The starting design was a 66-residue helical minibinder against a CUB domain-containing protein from Paragonimus. Its helices 3 and 4 lay against a patch of strands and loops on the target. Every structure here was generated by a model, and every effect on binding was predicted from those structures, with nothing measured.

Target: MHFSPVVKAQAECNNGVIASTSPITYPSIGNYPPNAFCNWRMEVAAGLRVKTTFSSVSIEPSTTPYNDFLLVFDGPTCTSAILAKITGSASPVVTSSDNNTSLMFISNGATQLTGFTASFASSKL

Starting binder: SRELRRALDALENPKSDFDAVEKELLAMAKDPDTKELVRFLVDVAKGGTKRQRRNIRAALKEAMEA

Backbone model:
Amino acid sequence: MHFSPVVKAQAECNNGVIASTSPITYPSIGNYPPNAFCNWRMEVAAGLRVKTTFSSVSIEPSTTPYNDFLLVFDGPTCTSAILAKITGSASPVVTSSDNNTSLMFISNGATQLTGFTASFASSKL
Amino acid sequence: SRELRRALDALENPKSDFDAVEKELLAMAKDPDTKELVRFLVDVAKGGTKRQRRNIRAALKEAMEA
């Protein structure tokens, strides 16, 4: 999708497949924007699993009502099972059941912090 | 379904009763993970921008119809 408006709809976010390059650092500098809605997808070779490691996490901690959060899905889209919800400074290690994982980051209009770094590796089944 | 479409459309209206919309979506969600996604995203839509509400509607449509 060379001319896809998805990049424009996901301001300051990479809304596409992050093939082999790791880590993803969001935002690249400073604090994440208010009212963000960002998606990332990572795919490894068929037959392998995606192991995701999070570091430098600084996301406004929240419970109901949810403010800012990062979701990890067990697959390429939000139709997949949720593996983790990340807020605060939580730095989990999450492994997918198949060769795709995806991330969704959402922020509200208030407090903005420095975001996160996600490192991806292939893992045997 | 028409009920699902009406609930999803209501997410784009900032004056909607988002607690009621959330309850409707939860009742139609197919599994616990979809229910959790509904809770996460409807809370954001309630106080979100027009663009966020539209993105949330699209994401929940995908999840609820999958």

On helix 3, binder F40, L37 and V44 covered a largely hydrophobic surface that included target F69, L71, F73 and I106. Helix 4 ran from target N35 and F37 to the loop around T79. Each candidate was made from the best design so far, called the template, and compared with it.

## Candidate 1: I56→W

Binder I56, on helix 4, rested against target F37. Tryptophan there was predicted to be very harmful. The model found no reliable binding pose, perhaps because the large indole could not fit where a compact branched side chain had been.

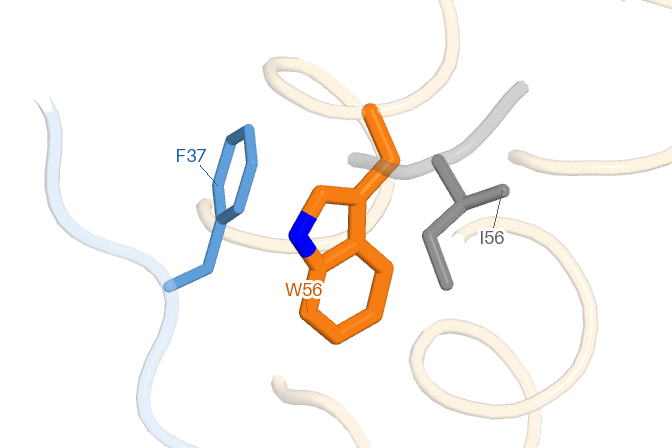
I56→W beside target F37, with the old side chain in gray, the new one in orange and target residues in blue. Throughout, dashed lines are the polar contacts of just the one model drawn; some don't hold up in repeat predictions, and the text doesn't count them.

## Candidate 2: D33→L/F40→E/L41→Y

On helix 3, D33 touched target A81, F40 lay against Y66, F69, L71, I82 and K85, and L41 grazed F69, M104 and I106. Predicted affinity fell sharply, and the pose became uncertain. Burying a carboxylate at position 40 would probably be costly, though the three effects could not be separated.

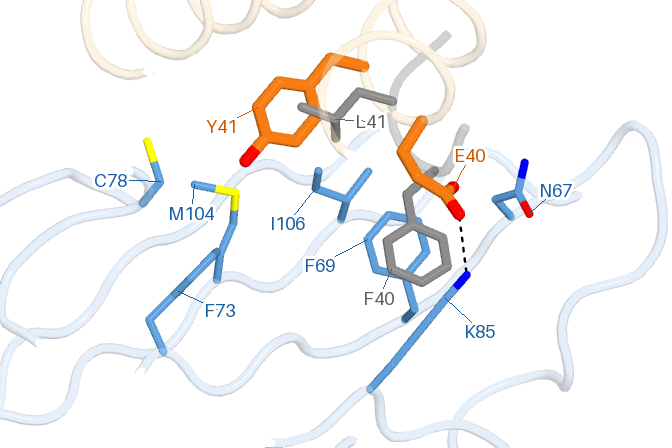
F40→E and L41→Y with target N67, F69, F73, C78, K85, M104 and I106.

## Candidate 3: L37→I

Binder L37 leaned from helix 3 onto target F73 and C78. The isoleucine version was less likely to bind, by the model, and had no dependable pose. Since both residues are equally large and hydrophobic, shape or isoleucine's lower helix propensity may have mattered.

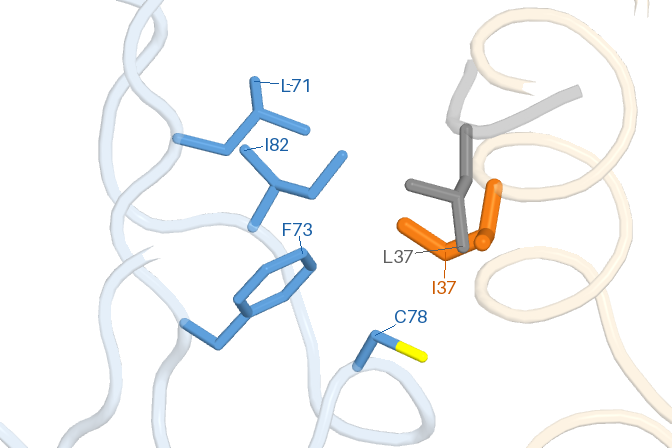
L37→I with target L71, F73, C78 and I82.

## Candidate 4: N55→F/I56→A/A63→V

On helix 4, N55 and I56 both contacted target F37, while A63 only just reached C78 and T79. The combination was predicted to be strongly harmful, and the model could not place it with confidence. Alanine may have left F37 poorly covered, but the other substitutions could also have contributed.

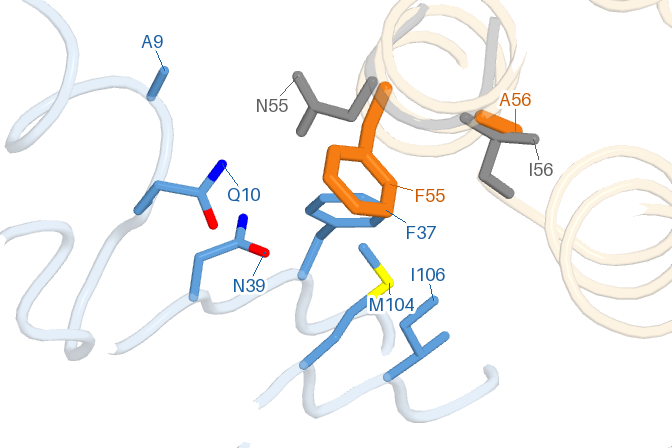
N55→F and I56→A, laid onto the template's pose, with target A9, Q10, F37, N39, M104 and I106.

## Candidate 5: L37→E/F40→Y/E62→N

L37 and F40 covered much of the target's hydrophobic patch, and E62 on helix 4 touched target T79. Predicted affinity decreased greatly, with no clear pose. A charge beside target F73 and an added hydroxyl near F69 and L71 were both plausible liabilities, as polar groups pay to shed their water.

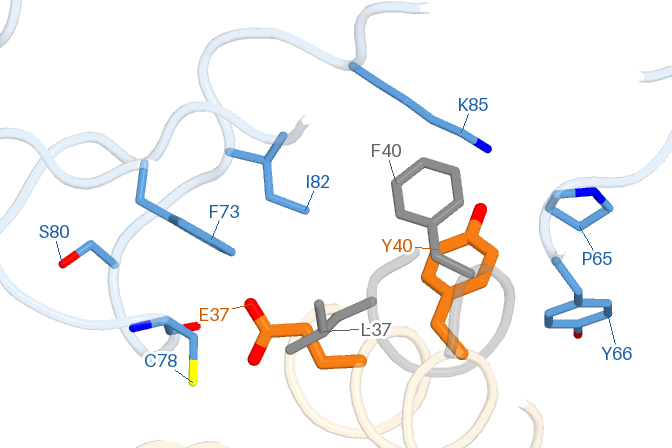
F40→Y and L37→E with target P65, Y66, F73, C78, S80, I82 and K85.

## Candidate 6: Q52→R

Q52, on helix 4, lay against target N35 and hydrogen-bonded to the backbone of A36 and S107. Arginine was predicted to be harmful and left the binding mode unresolved. Glutamine's amide both donates and accepts hydrogen bonds, so the longer, donor-only arginine probably could not reproduce that arrangement.

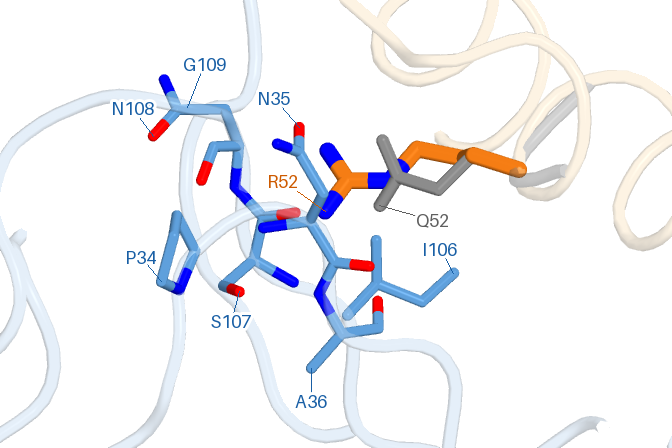
Q52→R, laid onto the template's pose, with target P34, N35, A36, I106, S107, N108 and G109.

## Candidate 7: D33→L

This substitution from candidate 2 was now made alone, at the helix 3 residue touching target A81. By the model, the candidate was far less likely to bind, and no convincing pose emerged. That light contact did not explain so large a loss, although aspartate may have had a polar role that leucine could not fill. D33→L alone could thus have accounted for candidate 2.

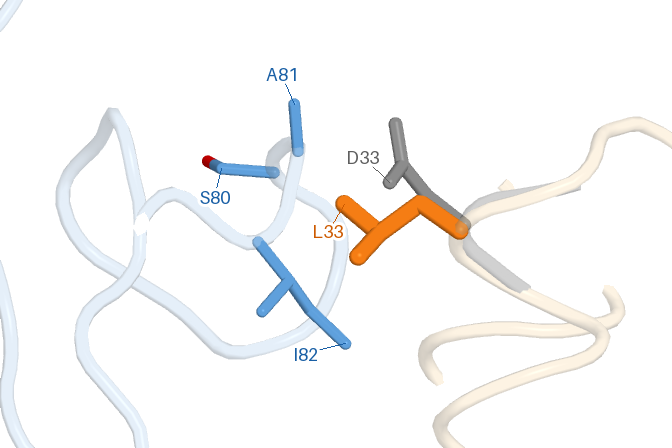
D33→L, laid onto the template's pose, with target S80, A81 and I82.

## Candidate 8: L37→W/L41→R/R51→L

L37 sat on target F73 and C78, L41 skimmed F69, M104 and I106, and R51 on helix 4 brushed Q10. A large drop in predicted affinity followed, and the pose was undetermined. Extra bulk at 37 or a charge at 41 could each have disrupted the hydrophobic face.

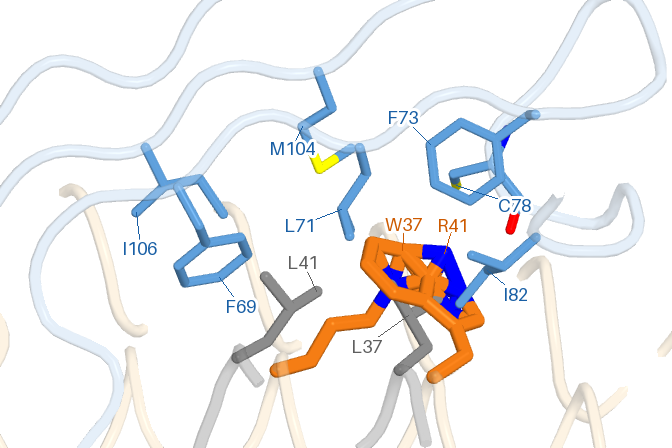
L37→W and L41→R with target F69, L71, F73, C78, I82, M104 and I106.

## Candidate 9: L41→Q

Binder L41 made only glancing contact with target F69, M104 and I106. Glutamine was predicted to be very harmful, with no trustworthy pose. A polar amide may have suited these nonpolar neighbours poorly, or leucine may have supported the binder's own helix packing.

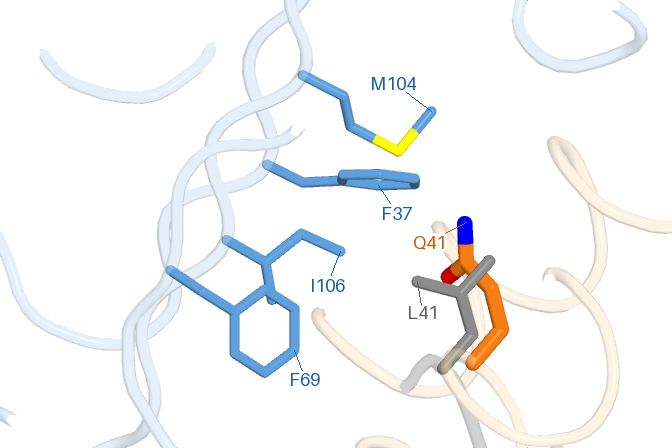
L41→Q with target F37, F69, M104 and I106.

## Candidate 10: R51→Q

R51 sat at the rim of the interface, just reaching target Q10. The substitution was predicted to be harmless, and the template stayed as it was. Q51 had no persistent target contact, suggesting that arginine's reach and charge had contributed little.

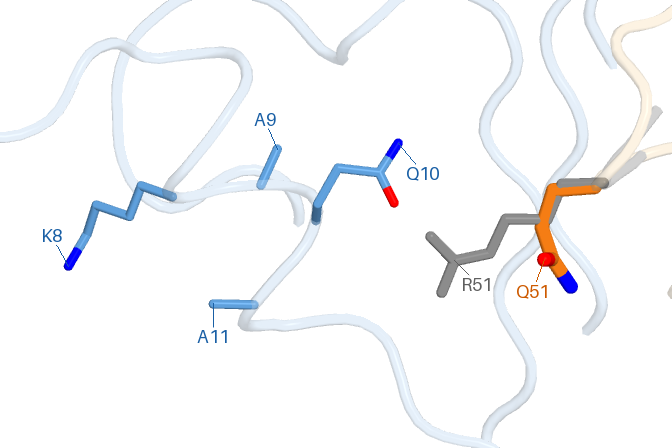
R51→Q with target K8, A9, Q10 and A11.

## Candidate 11: A66→S

A66, the binder's last residue, rested on target T79. Predicted affinity was essentially unchanged, and serine was not carried forward. S66 kept the same contact, and a small hydroxyl was presumably easy to accommodate at the chain end.

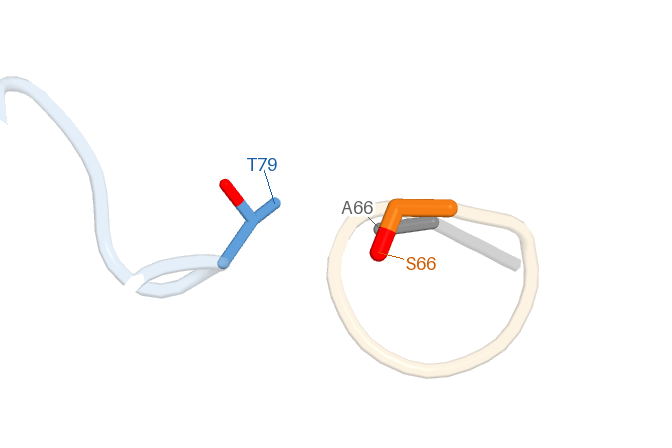
A66→S beside target T79.

## Candidate 12: L41→G/R51→K/A66→L

L41 bordered target F69, M104 and I106, R51 grazed Q10, and A66 touched T79. This candidate was much less likely to bind, by the model, which settled on no firm pose. Glycine was the likeliest cause, since it removes the side chain and destabilizes helices, but it was not tested alone.

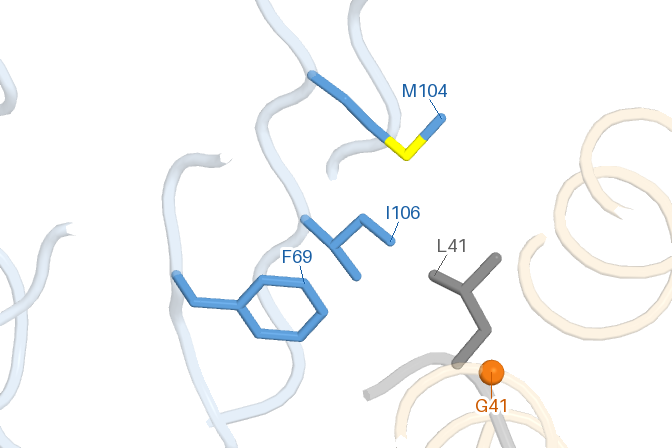
L41→G with target F69, M104 and I106.

## Candidate 13: A63→R

A63, near the end of helix 4, scarcely reached target C78 and T79. With arginine, predicted affinity increased greatly, and this became the template.

R63 lay against C78 and T79 and hydrogen-bonded to the backbone of target C78, T79 and S80. Its long side chain apparently spanned a gap that alanine had left, bringing several donors to the loop's carbonyls. Binder D33 also moved from target A81 to I82, where it gained a backbone hydrogen bond. Binder D43 gained packing on target Y66, while L37 loosened from C78.

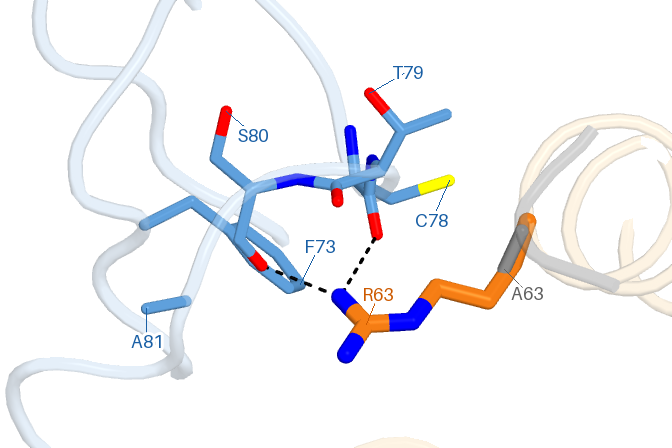
A63→R with target F73, C78, T79, S80 and A81.

## Candidate 14: L37→I/I56→Y/E62→G

In the new template, L37 lightly touched target L71, F73, C78 and I82, I56 met F37, and E62 lay on C78 and T79. The set was predicted to be strongly harmful.

I37 contacted L71 and Y56 stayed on F37, but G62 hardly reached T79. The pose shifted: binder E36 gained a hydrogen bond to target Y66, D33 lost its bond to I82, and F40 left L71 and K85 for N67. Tyrosine's bulk or glycine's flexibility may have added to the penalty seen earlier for L37→I.

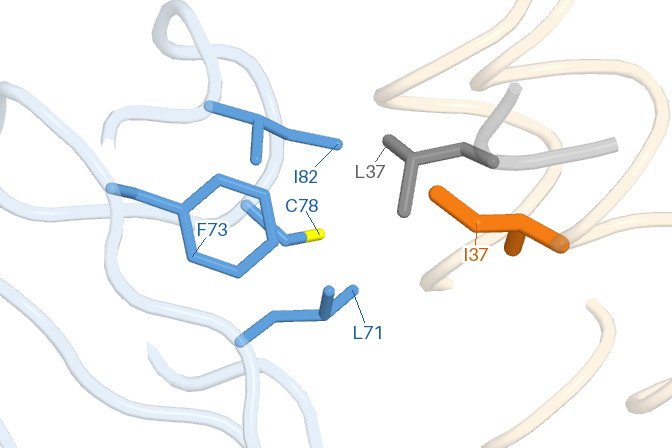
L37→I with target L71, F73, C78 and I82.

## Candidate 15: L41→G/I56→L/E62→A

L41 now packed against target F69 and I106, with I56 on F37 and E62 on C78 and T79. Predicted affinity dropped steeply. L56 still met F37, but G41 had no lasting contact and A62 only brushed T79. Thinner packing on both helices was a reasonable explanation.

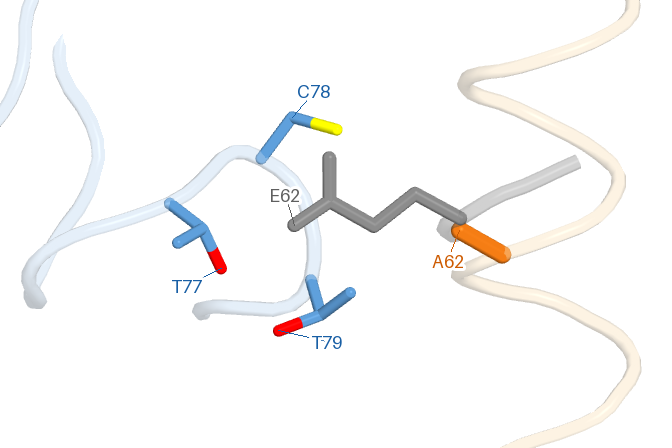
E62→A with target T77, C78 and T79.

## Candidate 16: L37→T/Q52→M/A66→T

L37 skimmed the patch around target F73, Q52 hydrogen-bonded to N35 and the backbone of A36 and S107, and A66 touched T79. The model rated this candidate far less likely to bind.

M52 lay against N35, F37 and I106 without those hydrogen bonds, T37 only grazed I82, and T66 lost steady contact. Binder L41 came off target I106, and R63 lost its packing on C78 and its bond to T79. The new nonpolar contacts seemingly could not offset these combined losses.

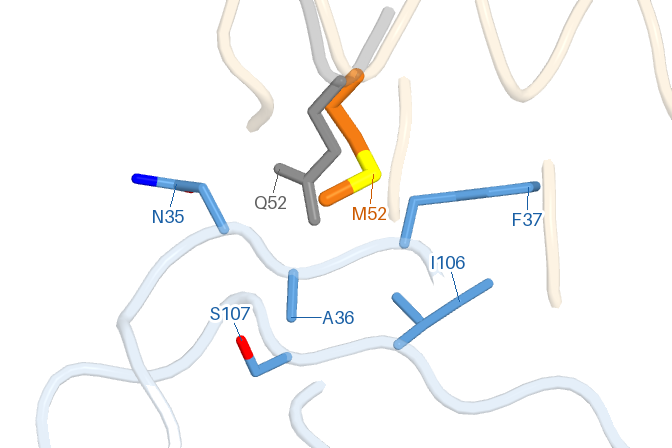
Q52→M with target N35, A36, F37, I106 and S107.

## Candidate 17: V44→A

V44, on helix 3, contacted target F69 and I106. Alanine was predicted to be harmless, though it was not adopted. A44 kept only a faint contact with I106, so either valine's packing added little or alanine's better helix propensity compensated.

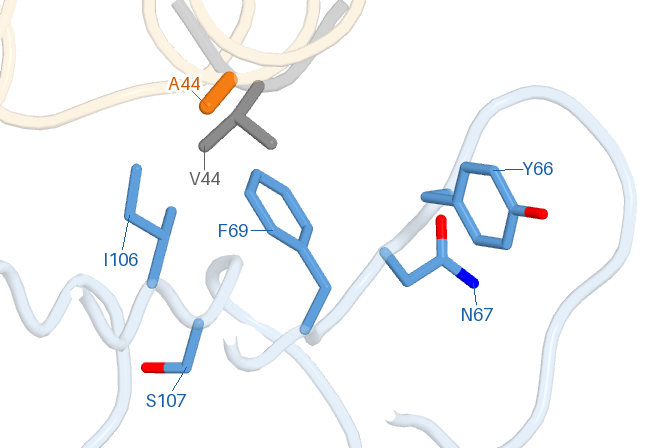
V44→A with target Y66, N67, F69, I106 and S107.

## Candidate 18: K23→E/F40→L/N55→K

K23, on helix 2, had no regular target contact, F40 covered target Y66, F69, L71 and K85, and N55 touched F37. Together the substitutions were predicted to be helpful, and all three entered the template.

L40 kept the same partners, K55 stayed on F37, and E23 remained away from the target. Binder D43 lost its packing on Y66, and R63 its bond to T79. These contacts did not explain the gain or single out a cause, but position 40 evidently needed no aromatic ring in this setting.

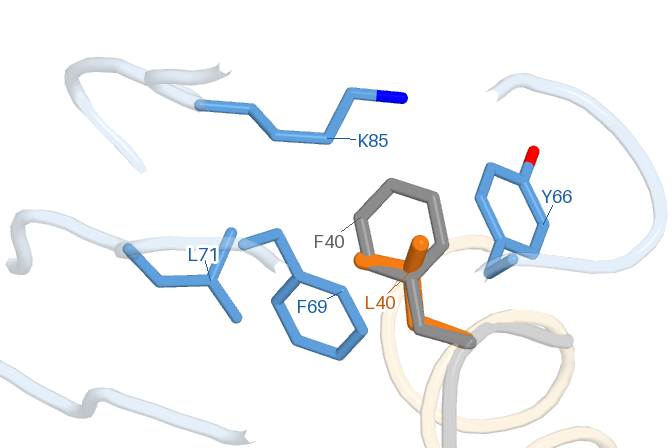
F40→L with target Y66, F69, L71 and K85.

## Candidate 19: R63→Q

R63 hydrogen-bonded to the backbone of target C78 and S80 and rested on T79. With glutamine, predicted affinity decreased. Q63 contacted C78 and T79 but bonded only to the T79 backbone, while binder L37 regained packing on C78. The shorter, neutral amide probably could not span the loop as arginine did.

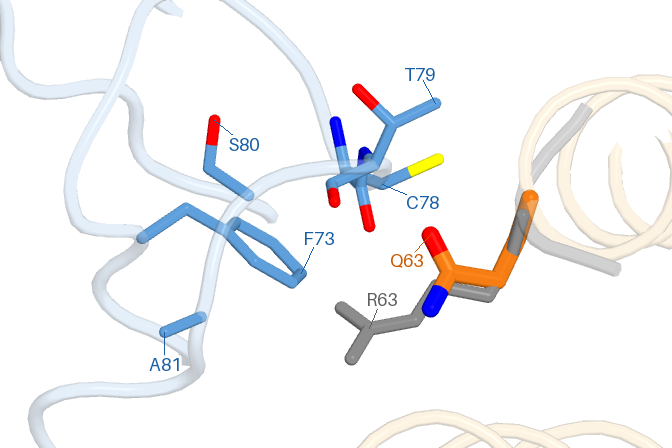
R63→Q with target F73, C78, T79, S80 and A81.

## The final design and the target's preferences

Candidate 18 was the best overall, carrying K23→E/F40→L/N55→K/A63→R. Its predicted affinity was far above that of the start, and its interface was modelled with confidence.

Final binder: SRELRRALDALENPKSDFDAVEEELLAMAKDPDTKELVRLLVDVAKGGTKRQRRKIRAALKERMEA

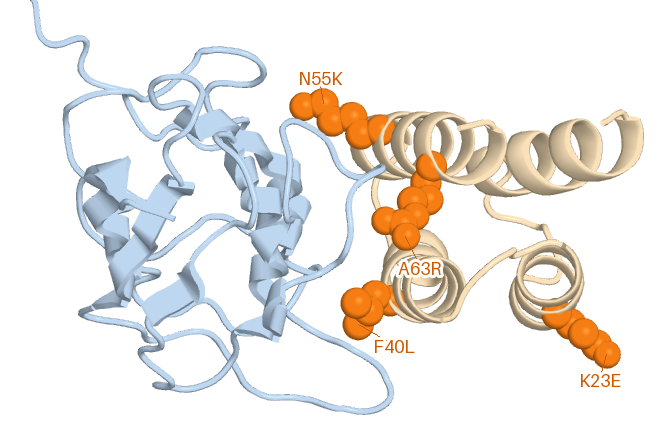
The final complex, with the target in pale blue, the binder in pale orange and side chains that differ from the start as orange spheres.

The predictions favored a hydrophobic centre held by polar anchors. The best-supported anchor was arginine at binder position 63, bonding to the backbone of the target's C78–S80 loop. They also favored keeping binder Q52 against target N35, A36 and S107, and binder D33 against the I82 backbone. Binder E36 formed a salt bridge with target K85 in the final model, but was never varied.

Between the anchors, the model preferred medium-sized nonpolar side chains: leucine at binder positions 37 and 41, leucine or phenylalanine at 40 over target F69 and L71, and isoleucine at 56 against target F37. Binder positions 44, 51 and 66 each tolerated a modest change.

The predictions argued most directly against tryptophan at 56, isoleucine at 37, glutamine at 41, leucine at 33, and arginine at 52. Charges on the hydrophobic face, glycine within the helices and shortening binder E62 also looked unfavorable, though they were only tested alongside other substitutions.